Reading a minibinder's interface with a MarR regulator

A phenylalanine on one helix of the target, a MarR family transcriptional regulator, lies where two helices of a 74-residue minibinder meet its surface. No binder described here has been made or tested, and all structures and binding effects are computed.

Target sequence: MSGSSSGTGGDKTEAKTRAEAPKERTDAVERLTAAGRENSAATVMFHSAVAARQGLSATESKTLDLLERGGPLTAKELAARTELAPASVTGLVDRLEGKGFVRRVKHPTDKRRVLIEIRREKLADLAAVFEDWKREVDELCEEFTVAELETVIRFFQGATERQRRATARLAE

Starting binder: SDFQKLLDLFFRLLSNALFMTPEERKEAAEYLKREMEKRGASADLGRTFLEIWKKVYGDDPDVVKVFEEFIASQ

Structure prediction before any mutation:
Amino acid sequence: MSGSSSGTGGDKTEAKTRAEAPKERTDAVERLTAAGRENSAATVMFHSAVAARQGLSATESKTLDLLERGGPLTAKELAARTELAPASVTGLVDRLEGKGFVRRVKHPTDKRRVLIEIRREKLADLAAVFEDWKREVDELCEEFTVAELETVIRFFQGATERQRRATARLAE
Amino acid sequence: SDFQKLLDLFFRLLSNALFMTPEERKEAAEYLKREMEKRGASADLGRTFLEIWKKVYGDDPDVVKVFEEFIASQ
């Protein structure tokens, strides 16, 4: 970071020349944008790591689509809708069950039949990291005054709005 | 897949919301709601997302209302 000399808390007087004010602002903006890049990269890596913990193949993901939209299905219904052989469906369901995404339950009107259903508890398990992360960021926020936090919020609001407008222009 | 896309959008909302205004959170939640409607998501998924949102951020009335409107519309 080339801004170490500008980051010292030593001289805050207005005695600094007017020529230095534009340099100080330029240096601060550069540090801000660098921090923003680093945070964006960390966010991308975090979302990638969360996605990787799901660990789903294309076929597994398609199966979860069917179960999410249509509710619980038998293995026979899954085989028909995925066009997979029965043995392949058994292995697929075993993998999804082992990963915690589905469970086998008895059919409500025919107890001899087994339904495969999504374990929605798995989604809460995957999201638990966000509870921890929120707590850690809350602790970080305690290091700042309310006025400082309001300034940070205002910057992020402005940046998000401008990014959304730029995105919309690309869709034109 | 639609399920993976909706999970991705929801987890991005969870991670980004800390740095958003209440208005921006509402707008992001409305976007997620429209994507859920477009992709035919179930009311159960909406309830699951709402429960998780509340665990992380508590009762944000604007965001909660968005999820409740989705759930009621199913």

That phenylalanine is the target's F130. Each variant mutates the binder and is compared with the baseline, the best design so far.

Could F11->I boost predicted binding? The binder's F11, in helix 1, rests against target V50, L126, A127 and F130.

Result: No, predicted binding stays about level, and the baseline stands. I11 trades target A127 for H47 and keeps the rest, suggesting that another sizeable hydrophobic side chain can replace the ring.

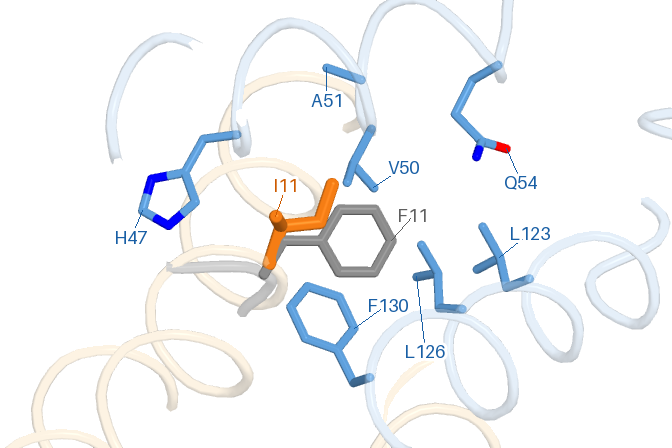
F11->I near target H47, V50, L126 and F130, with the old side chain gray, the new one orange and target residues blue. Each close-up shows one of several predicted models, with close polar atoms joined by dashes; the discussion ignores those that don't recur across predictions.

Could F3->V/R39->P give the binder a tighter modelled hold? F3, in helix 1, nestles among target L64, D65, E68, I118 and L123, while the backbone of R39, in helix 2, hydrogen-bonds to target R69.

Result: No, a looser hold is predicted, and neither mutation is kept. P39 preserves the backbone bond, but V3 no longer reaches target L64, I118 or L123. Lost hydrophobic packing is a plausible cause, though proline may also strain its helix.

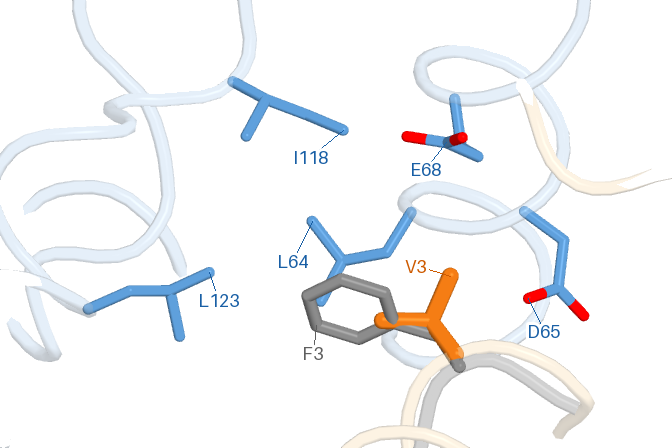
F3->V near target L64, D65, E68, I118 and L123.

How does S42->T change predicted affinity? S42, in a binder loop, hydrogen-bonds to target E68 through both backbone and side chain.

Result: Computed affinity is about unchanged, so serine stays. T42 keeps those bonds and leans on target E68, so either hydroxyl side chain seems to serve.

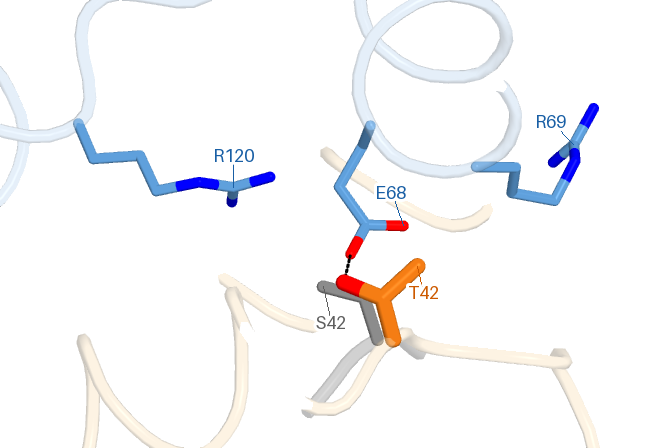
S42->T near target E68, R69 and R120.

Is L7->S expected to increase affinity? L7, in helix 1, lies against target L123.

Result: No, little change is expected, and leucine remains. S7 only grazes target Q54 and L123, which suggests that the leucine's packing is dispensable in this baseline.

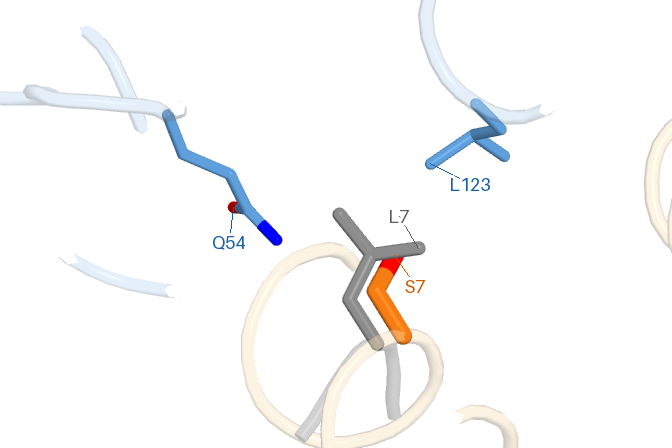
L7->S near target Q54 and L123.

Can you tell whether D2->S/Q4->R is predicted to improve affinity? Early in helix 1, D2 forms a salt bridge with target R69 and a backbone hydrogen bond with target D65. The binder's Q4 hydrogen-bonds to target S61.

Result: Yes, predicted affinity improves, and this becomes the baseline. S2 gives up the salt bridge but keeps the backbone bond, while R4 bonds to the backbone of target L56. Arginine's reach may help, as may removing a negative charge near target D65, but the two effects cannot be separated.

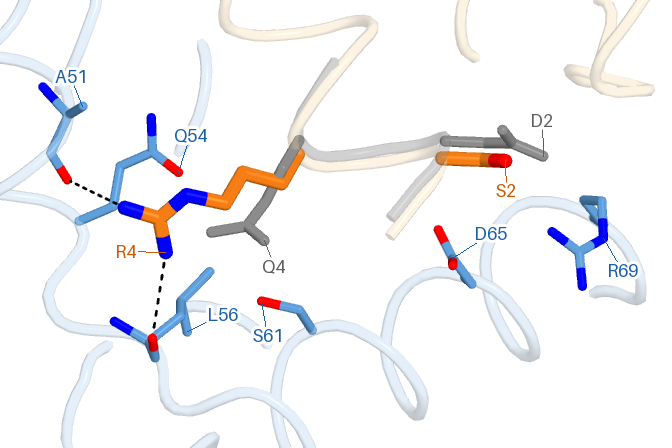
D2->S/Q4->R near target L56, S61, D65 and R69.

Could L45->F/Y57->R strengthen predicted binding? In helix 3, L45 touches target E68, and Y57 lies along target K134.

Result: No, modelled binding stays about level, and the pair is set aside. F45 adds contact with target L123, while R57 scarcely meets target K134. A gain may offset a loss, or neither may matter much.

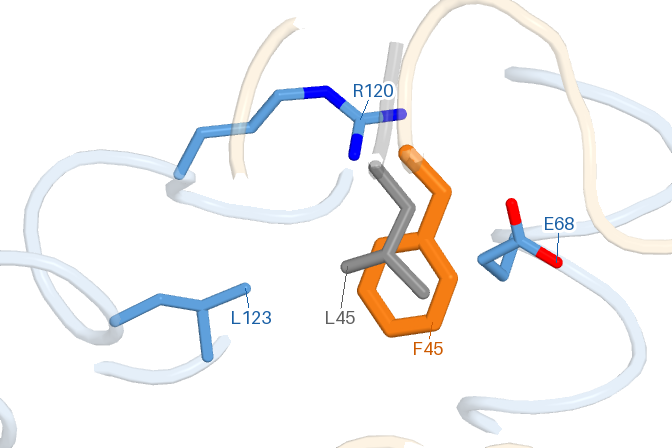
L45->F near target E68, R120 and L123.

Could R12->M/S15->A tighten the modelled hold? Both sit in helix 1. R12 has no stable contact in this baseline, while S15 hydrogen-bonds to target H47 and touches target F130.

Result: Yes, a tighter hold is predicted, and both mutations carry forward. M12 settles on target H47 and V50. A15 fits against target F46, V50 and F130, and its backbone bonds to target W133. This largely nonpolar patch appears to suit nonpolar partners, though neither mutation earns the credit alone.

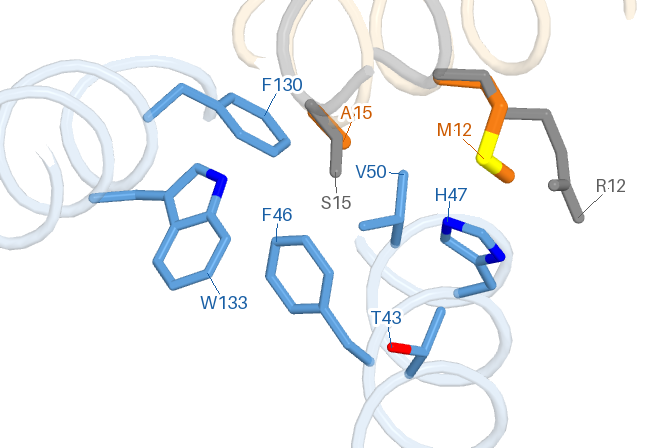
R12->M/S15->A near target F46, H47, V50, F130 and W133.

What does L7->F/L14->F do to computed affinity? Along helix 1, L7 now touches target Q54 and L123, and L14 touches target F130.

Result: It lowers predicted affinity sharply, and both leucines stay. The binder cannot be placed reliably on the target, so there are no new contacts to explain the drop. One or both rings may be too bulky.

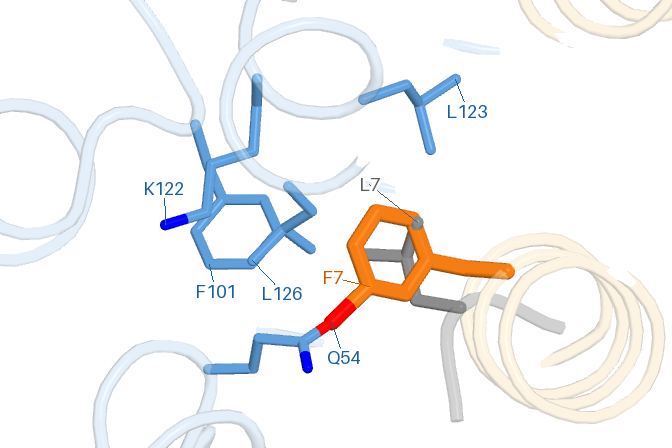
L7->F near target Q54, F101, L123 and L126.

Is R4->L/M12->E expected to raise affinity? R4 touches target Q54 and bonds to the target's L56 backbone, while M12 covers target H47 and V50.

Result: No, a large decrease is expected, and the baseline stands. L4 touches target A52, R53 and L56 without the hydrogen bond. E12 bonds to target H47 but leaves V50. The lost bond, a charge beside a nonpolar patch, or both could be responsible.

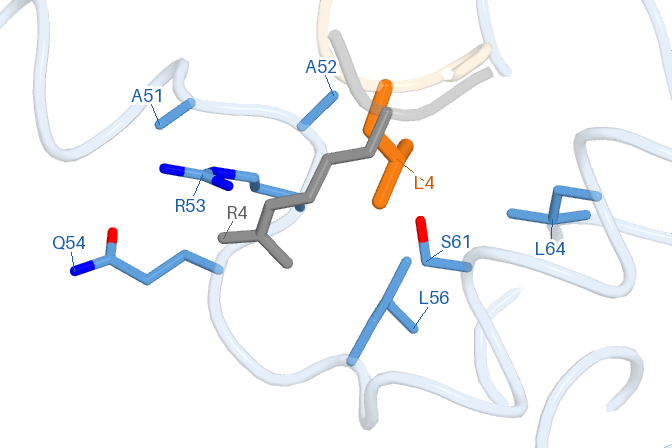
R4->L near target A52, R53, Q54 and L56.

Would you say that L7->N/F11->A improves the modelled affinity? L7 meets target Q54 and L123, and F11 now sits against target R53, L126 and F130.

Result: No, predicted affinity drops steeply, and the variant is discarded. No dependable bound arrangement emerges. Since serine is tolerated at binder position 7 in an earlier baseline, lost bulk at position 11 is the likelier cause, though this is not isolated.

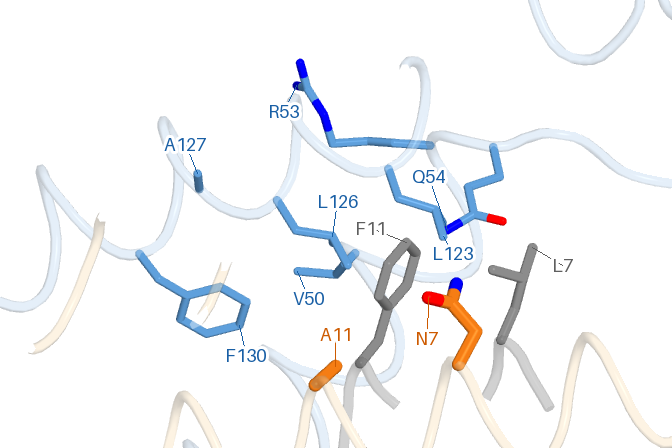
L7->N/F11->A near target R53, Q54, L123, L126 and F130.

Could R4->N/K55->Y boost computed binding? R4 reaches target Q54 and the L56 backbone, while K55, in helix 3, forms a salt bridge with target E131.

Result: No, binding is predicted to weaken, so neither is adopted. N4 touches target S61 instead, and Y55 lies against target E131 with no charge to pair. Losing either polar interaction could account for the decline.

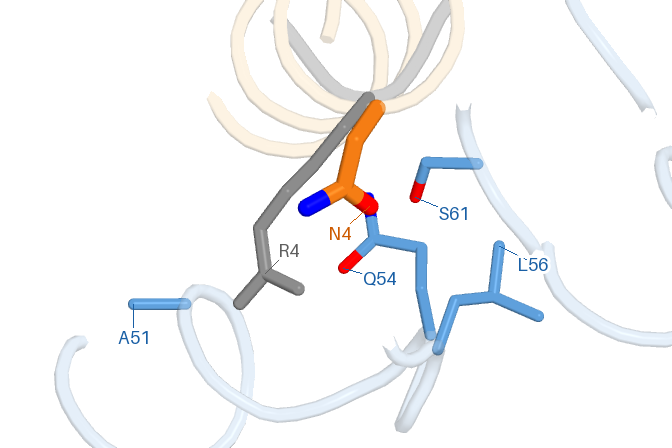
R4->N near target Q54, L56 and S61.

Could M12->T/S42->K give a firmer predicted hold? M12 rests on target H47 and V50, and the loop residue S42 hydrogen-bonds to target E68.

Result: No, the modelled hold is looser, and the baseline remains. T12 only brushes target V50. K42 keeps the backbone bond to target E68, loses the side-chain bond and lies against the target's similarly charged R69. Either change could be costly.

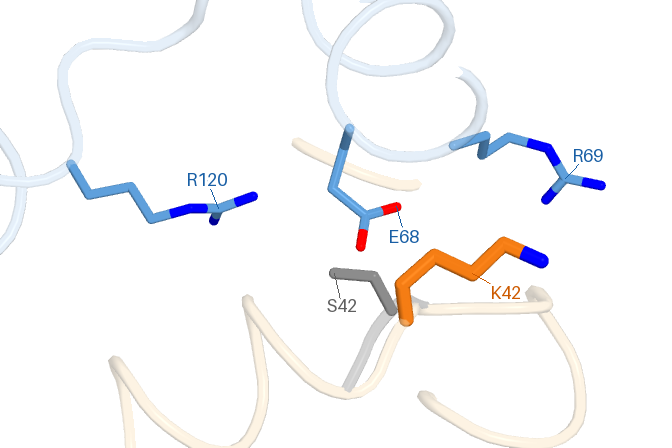
S42->K near target E68, R69 and R120.

How does N16->Q/L18->Y change computed affinity? Late in helix 1, N16 hydrogen-bonds to target H47, and L18 contacts target K134 and V137.

Result: Predicted affinity hardly moves, and neither is kept. Q16 nearly loses target H47, while Y18 extends to target D138 and C141, hydrogen-bonding to D138. These changes may cancel, and a broader footprint need not be a better one.

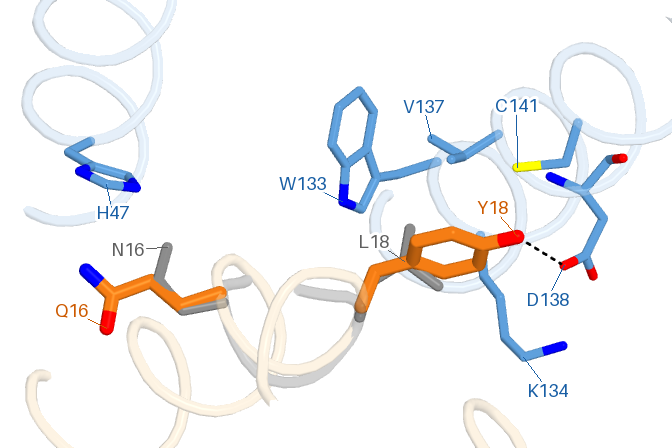
N16->Q/L18->Y near target H47, K134, V137, D138 and C141.

Is D8->E expected to increase affinity? D8, in helix 1, makes only glancing contact with target A51 and Q54.

Result: Yes, an increase is expected, and E8 joins the baseline. It rests on target A51, probably because the extra methylene lends reach with the same charge. Elsewhere, binder S1 and R4 gain hydrogen bonds to target S61, and binder F3 regains target L123, which may also contribute.

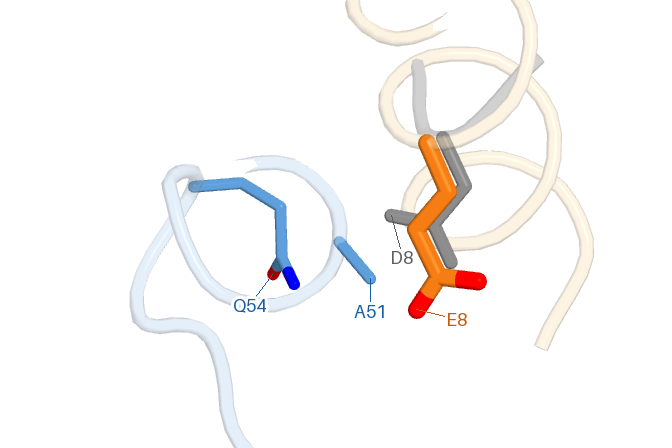
D8->E near target A51 and Q54.

Can you judge whether S2->G/L18->P is predicted to improve affinity? At opposite ends of helix 1, the S2 backbone bonds to target D65, and L18 touches target K134 and V137.

Result: No, computed affinity is roughly steady, and the baseline is retained. G2 hardly contacts target D65, and P18 keeps only target V137. The helix ends seem forgiving, though a new bond from binder R4 to the target's S57 backbone may compensate.

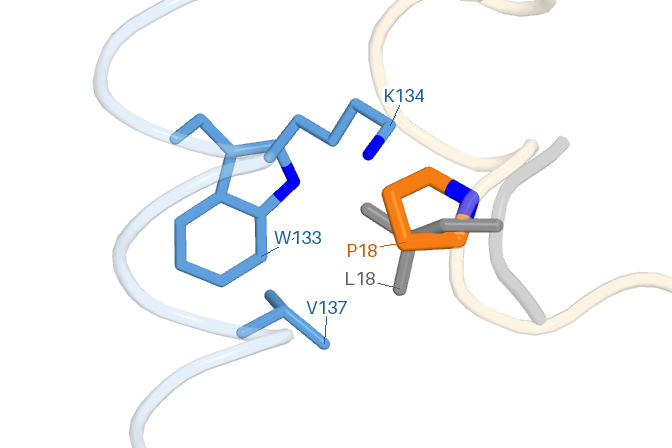
L18->P near target W133, K134 and V137.

The best design overall carries D2->S/Q4->R/D8->E/R12->M/S15->A. It is predicted to bind far better than the starting binder, with a confidently modelled interface.

Final binder: SSFRKLLELFFMLLANALFMTPEERKEAAEYLKREMEKRGASADLGRTFLEIWKKVYGDDPDVVKVFEEFIASQ

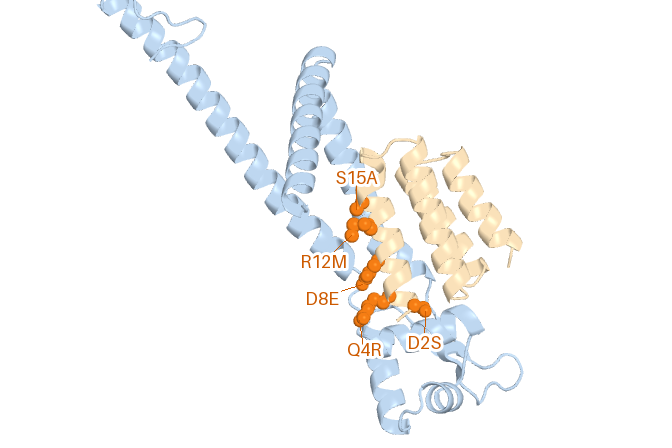
The final complex, with the target pale blue, the binder pale orange and side chains that differ from the start as orange spheres.

What does this target want from a binder? The predictions favor a nonpolar face on helix 1 against target F46, V50, L126 and F130, with phenylalanine or isoleucine at binder position 11, methionine at 12 and alanine at 15. They also favor phenylalanine at position 3, reaching target L64, I118 and L123.

Around that core, they favor arginine at binder position 4 by the target's L56 loop, glutamate at 8 reaching target A51, a hydroxyl at 42 for target E68, and lysine at 55 near target E131. Binder positions 2, 18, 45 and 57 appear more permissive.

The cautions come from paired mutations, so individual blame is uncertain. The predictions disfavor small side chains at binder positions 3 and 11, glutamate or threonine at 12, leucine or asparagine at 4, proline at 39, lysine at 42, tyrosine at 55, and phenylalanines at 7 and 14 together.